Fitting a minibinder to a helical surface of an acyltransferase

A helix that displays leucines and alanines among arginines and lysines poses a mixed chemical problem: a binder must cover the greasy surface while keeping nearby charges solvated or paired. Such a helix, with neighbouring loops, formed the site on this acyltransferase from Thermodesulfobacteriota. All structures and outcomes here were computed, with each effect judged by comparing predicted interfaces, and none was measured.

Target sequence: MSLVNSLRYKLSLALRALTRARYRFYKVKVGVGVFISTGAYIDTSYPDSITIGDGSFITRDVKLVAHDHSVYRMAGAEHDNGRGKIVIGRNVFIGVGAIILRNVNIGDNSIIGAGSVVVNDVPTNVVVAGNPAKVIKEFIPRTE

Starting binder, 68 residues: DFERLLRLLEKAIDKLDEGNAEEMEEAYNEFEEAFEELVKSGDMSEDILDIFKEALDLLKAAKDELSS

Computed backbone of the complex, before any changes:
Amino acid sequence: MSLVNSLRYKLSLALRALTRARYRFYKVKVGVGVFISTGAYIDTSYPDSITIGDGSFITRDVKLVAHDHSVYRMAGAEHDNGRGKIVIGRNVFIGVGAIILRNVNIGDNSIIGAGSVVVNDVPTNVVVAGNPAKVIKEFIPRTE
Amino acid sequence: DFERLLRLLEKAIDKLDEGNAEEMEEAYNEFEEAFEELVKSGDMSEDILDIFKEALDLLKAAKDELSS
Repeated sequence: MSLVNSLRYKLSLALRALTRARYRFYKVKVGVGVFISTGAYIDTSYPDSITIGDGSFITRDVKLVAHDHSVYRMAGAEHDNGRGKIVIGRNVFIGVGAIILRNVNIGDNSIIGAGSVVVNDVPTNVVVAGNPAKVIKEFIPRTE
Repeated sequence: DFERLLRLLEKAIDKLDEGNAEEMEEAYNEFEEAFEELVKSGDMSEDILDIFKEALDLLKAAKDELSS
């Protein structure tokens, strides 16, 4: 067994522990059974700005961008201090490279298509795609 | 801060995976410096600092092994 390989394995354990501690440190609310790719960007500029509901899946290169200082820079904090929230519901799948902007609520069971830019709330039980993302499919619950 | 340290740790691990001793040394030194600044600031809980310290010690051992 290579000493370097053993040290590398221990480093990956430390990295995983730090990633878990990161969410605790920034008060990101993460539900039970949530998967977050190590390649995803979770905006921690302001504490308590991001909630991810149970069972949701945040894939590679997804960006949850809970702040935007552009209006603040142009108009000052009185008009918009740049802070916002992102609320991701239960059992949401966010496809590779999607960007979720501040003040977006994503309803339960919805799918965000790869590469989408989500600027508005997403209803429950839908697929959205595009830039800006729009509903392209709806799931209707079975009765009976 | 937390983000900078995490990013520097990932960079150092990448250089270790590449096997480049010179770049690994540079990455280690950068991480060490940032860690010492964080300790002085007092902005982080002891349990988190302990994990970063363990990572620092592991990086040092790996850096030294790669260079031998």

The binder laid its first and third helices against the target. Each candidate carried mutations in the binder and was compared with the template, the best design up to that point, which stayed in place unless beaten.

For L59N, the verdict was poorer predicted binding. In the third helix, L59 had rested against target L11, whereas the asparagine met target L7 in a shifted pose. The first helix gained contacts, but the salt bridge from binder D47 to target R24 disappeared. A polar amide was probably a poor substitute beside this hydrophobic surface.

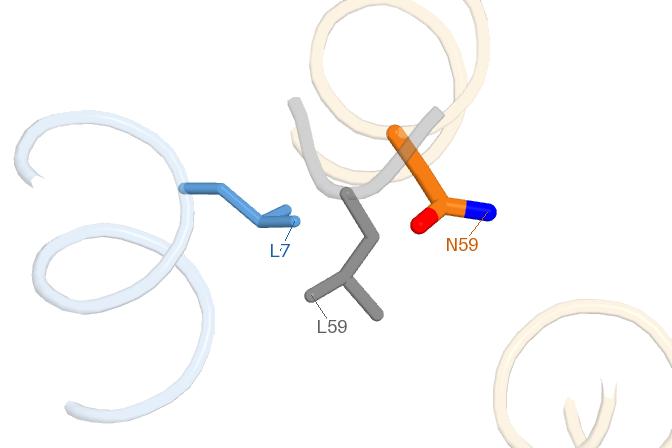
L59N near target L7, with the old binder laid onto the new pose; old side chains are gray, new ones orange and target residues blue. Dashes in these pictures mark polar contacts in a single prediction; the discussion ignores those that don't recur across predictions.

Against the target, the I51V variant was predicted to perform on par with the template. The shorter third-helix side chain kept target A14 and L18 but no longer reached A17, suggesting that this reach was dispensable.

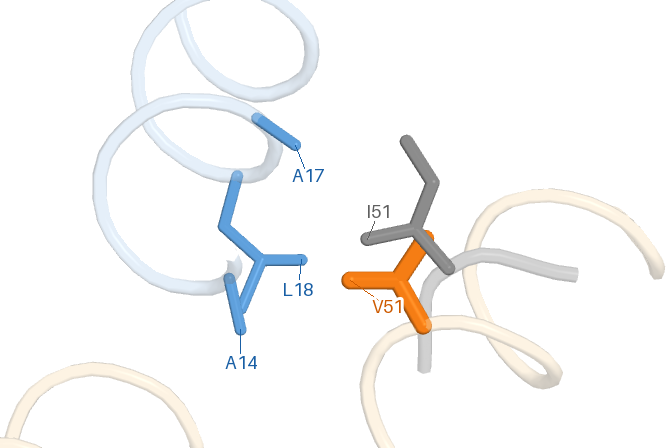
I51V with target A14, A17 and L18.

The D17S variant was expected to bind about as strongly as the template. This first-helix aspartate had formed a salt bridge with target R8, which serine only grazed. The pair may have been worth little, or new contacts with target L15 may have compensated.

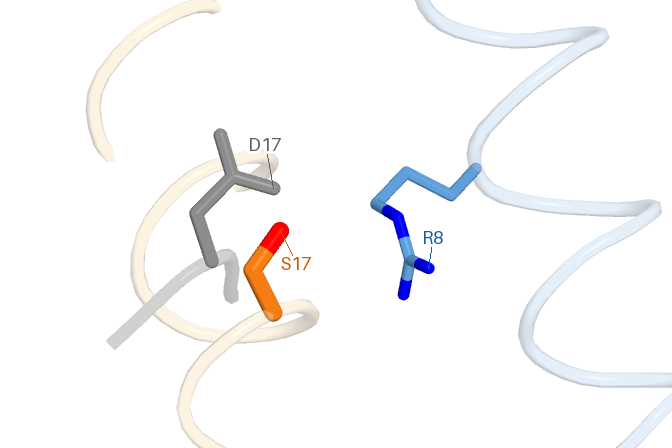
D17S with target R8.

With M44V, the modelled grip neither tightened nor loosened. Methionine and valine both leaned on target F25 from a binder loop, so one hydrophobic contact simply replaced another.

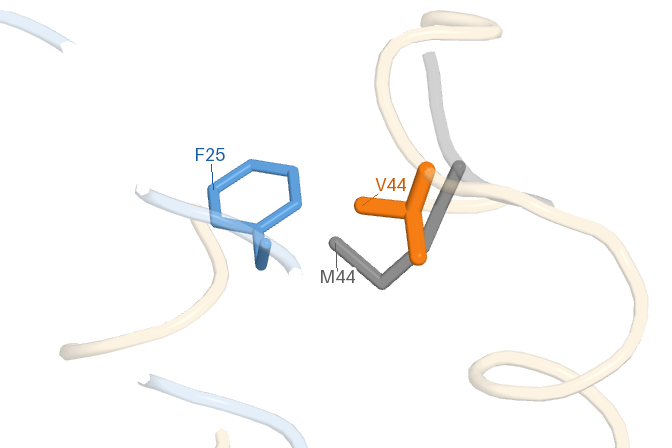
M44V with target F25.

E10A left predicted binding essentially unaffected. The first-helix glutamate had lain against target L15, and alanine made no lasting contact. Binder L9 took up contact with L15, perhaps covering the loss.

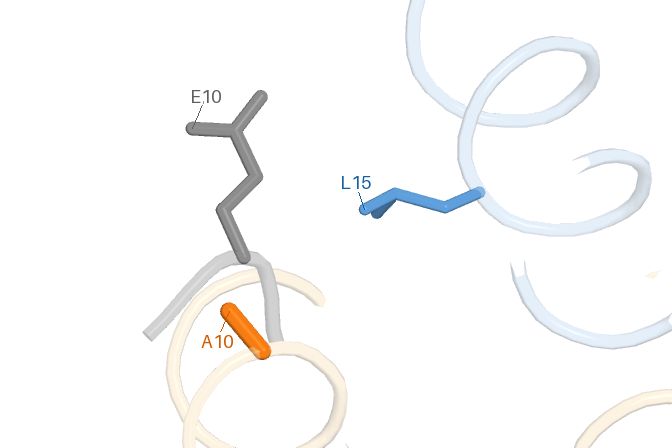
E10A with target L15.

The candidate combining E3R, L9Y and A62L performed far worse than the template in the prediction, and could not be placed reliably. Binder E3 had paired with target R22, so arginine risked repulsion. The other mutations added bulk near target L15 and L7, and the blame could not be divided.

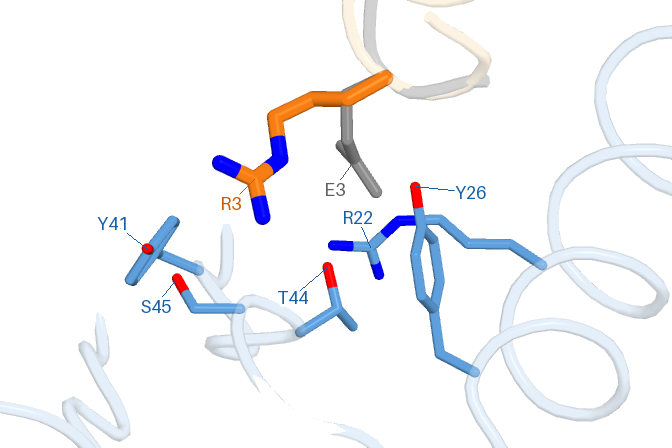
E3R laid onto the earlier pose, with target R22, Y26 and T44.

The L16W, F52Q and L58V variant was expected to bind far less strongly, and its position was uncertain. The original residues had touched target R8, L18, and K10 and L11, respectively. Losing hydrophobic cover in the third helix was a plausible cause, as was crowding by tryptophan.

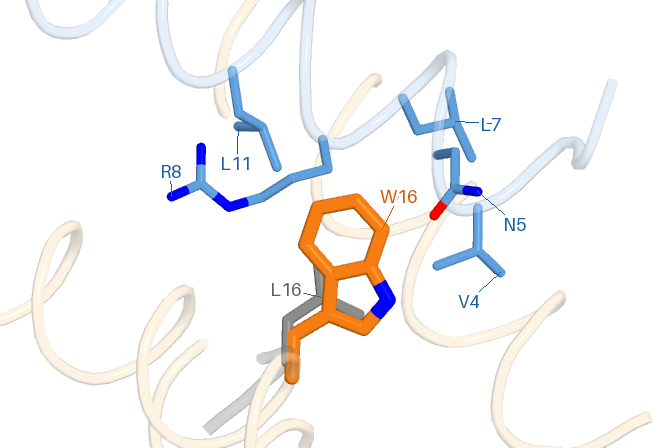
L16W laid onto the earlier pose, with target L7, R8 and L11.

Under E3A, L16K and I51V, the computed grip loosened sharply, leaving no dependable pose. Alanine removed the pairing with target R22, and lysine put positive charge near target R8. Because I51V had been tolerated alone, suspicion fell on the other mutations or the combination.

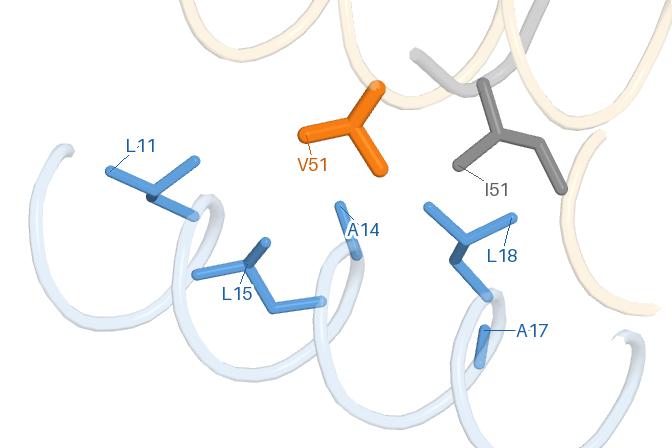
I51V with target A14, A17 and L18.

A55F, L58R and A62S together gave much poorer predicted binding, without a trustworthy placement. These third-helix positions had faced target L7, K10, L11 and A14. Phenylalanine added bulk, arginine brought like charge toward the lysine, and serine added polarity; any could have contributed.

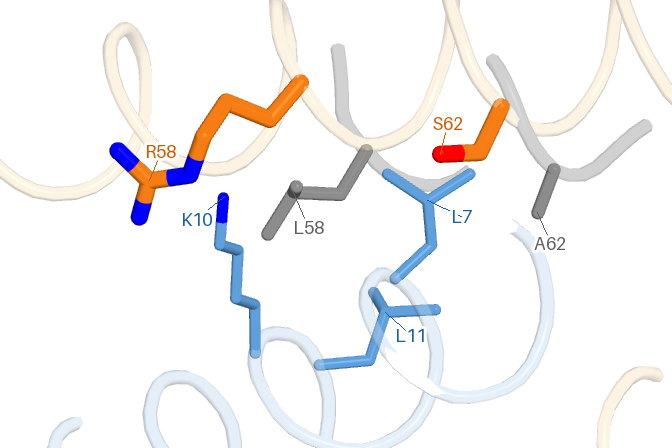
A62S and L58R laid onto the earlier pose, with target L7, K10 and L11.

The D43I variant came out level with the template in the calculation. Both side chains at this loop position merely brushed target F25, so the added hydrophobicity apparently had little to cover.

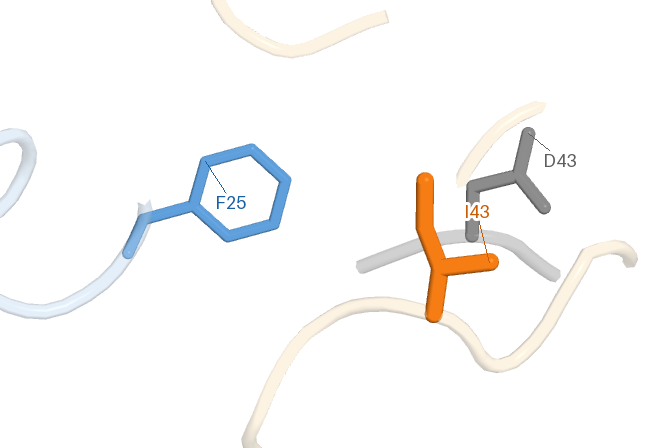
D43I with target F25.

The A61M variant was predicted to bind more strongly and became the template. Like alanine, methionine met target L7 from the third helix, but its longer, flexible chain probably covered it better. Contacts also changed at a distance: binder L6 reached target T38, and binder E10 left target L15 and hydrogen-bonded to S37. The gain may therefore have been partly indirect.

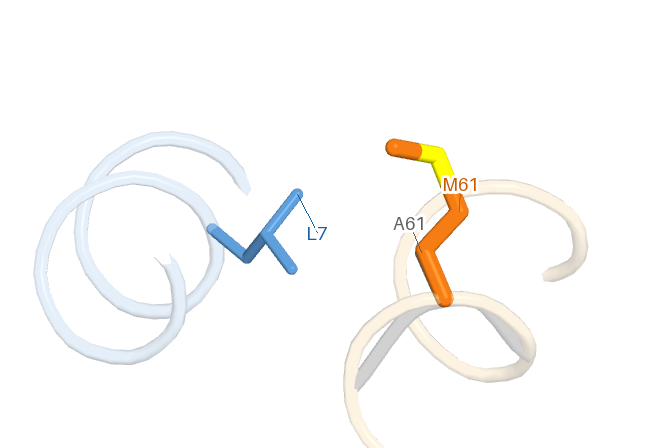
A61M with target L7, the old binder laid onto the new pose.

With E3G, R7E and I13V, all in the first helix, the modelled grip tightened, and all three were carried forward. Glycine gave up the salt bridge to target R22, glutamate touched target T38 more lightly than arginine had, and valine retained target R8, L11 and L15. These contacts did not explain the gain, and no single mutation could be credited.

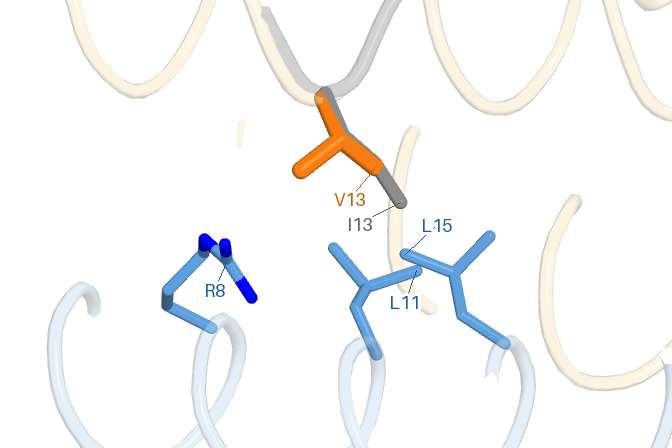
I13V with target R8, L11 and L15.

The result for M44E was improved predicted binding, and it joined the template. By now the loop methionine had no consistent target contact, while glutamate formed a salt bridge with target R24. Unlike the earlier valine, it offered a complementary charge, which probably accounted for the benefit.

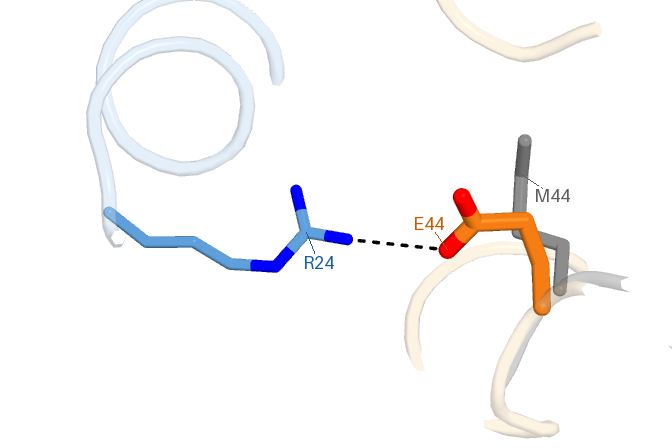
M44E with target R24.

The L6E variant was computed to perform about as well as the template. The first-helix leucine had touched target L18, R22 and T38. Glutamate kept L18 and T38 and formed a salt bridge with R22, perhaps just offsetting the cost of placing charge beside a leucine.

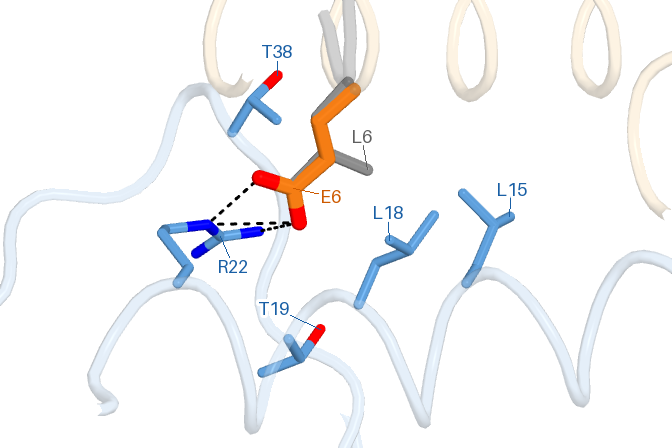
L6E with target L18, R22 and T38.

The E10H variant was expected to bind far less strongly, and no reliable pose emerged. In this template, binder E10 hydrogen-bonded to target S37 and T38, including the T38 backbone. A neutral histidine ring probably could not match the carboxylate's geometry. Alanine had been tolerated here, but it was small, and was tried before those bonds formed.

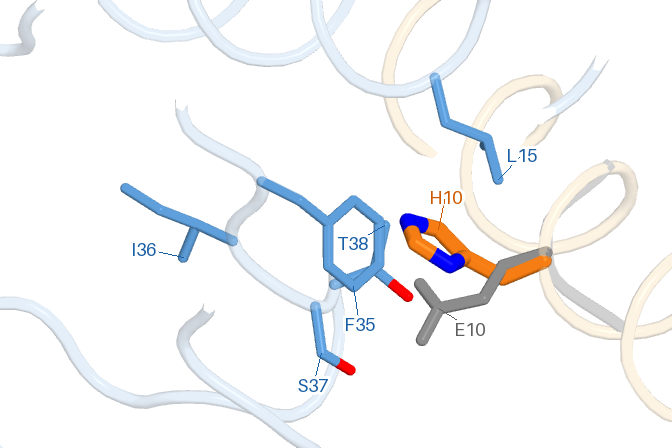
E10H laid onto the earlier pose, with target F35, S37 and T38.

With E10F, I48L and L59M, the predicted grip loosened greatly and the placement was again uncertain. Phenylalanine could not supply the glutamate's hydrogen bonds, making it a natural suspect. However, the accompanying swaps, near target A21 and L11 respectively, were not tested separately.

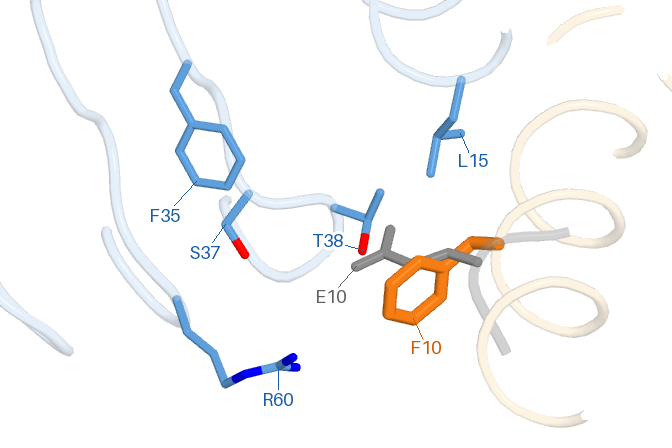
E10F with target F35, S37 and T38.

For D17E, E44F and L58V, the outcome was much poorer predicted binding. The salt bridges to target R8 and R24 both vanished, while valine kept target K10 and L11 and added L7. Losing the R24 pairing fitted the earlier benefit of M44E, although the individual effects remained unresolved.

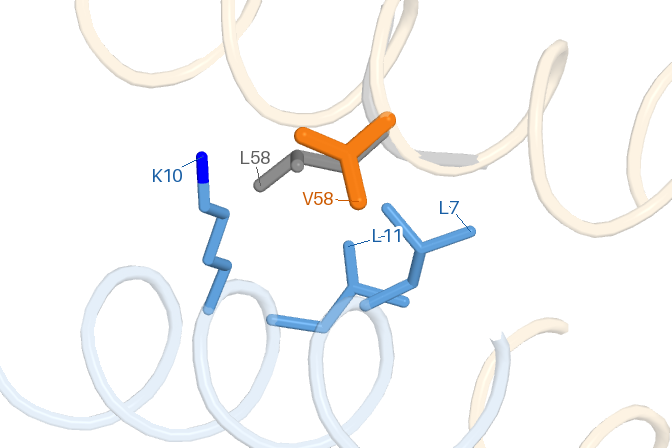
L58V with target L7, K10 and L11.

The best design carried E3G, R7E, I13V, M44E and A61M. It was predicted to bind far better than the starting design, with a confidently modelled interface.

Final binder: DFGRLLELLEKAVDKLDEGNAEEMEEAYNEFEEAFEELVKSGDESEDILDIFKEALDLLKMAKDELSS

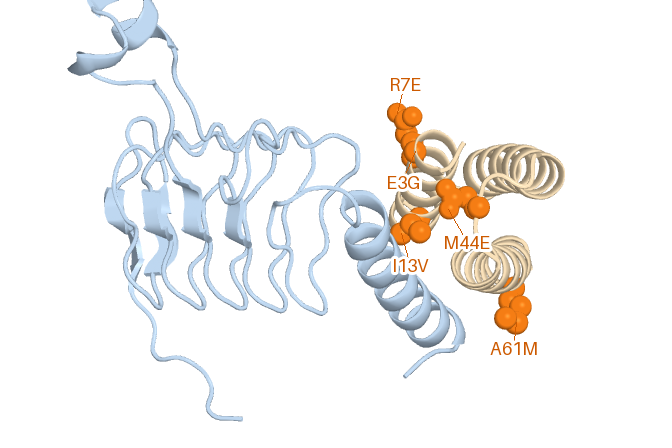
The final complex, with the target pale blue, the binder pale orange and the mutated side chains as orange spheres.

Overall, the predictions favored hydrophobic cover along the target helix, with acidic partners around it. Binder M61 and A62 covered target L7, L58 and L59 covered L11, L9 and V13 met L15, and F2, L6, I51 and F52 gathered around L18. Methionine was preferred to alanine at binder position 61, while valine sufficed at 51.

Among the polar positions, the predictions most clearly favored glutamate at binder position 44, facing target R24, and at 10, facing target S37 and T38. Binder D17 and D14 also paired with target R8 and R60, although D17 was replaceable in the starting design and D14 was never varied. The models argued against a polar amide at 59 and a ring at 10 and, less certainly because those mutations came in groups, against positive charge facing the target's arginines and lysine.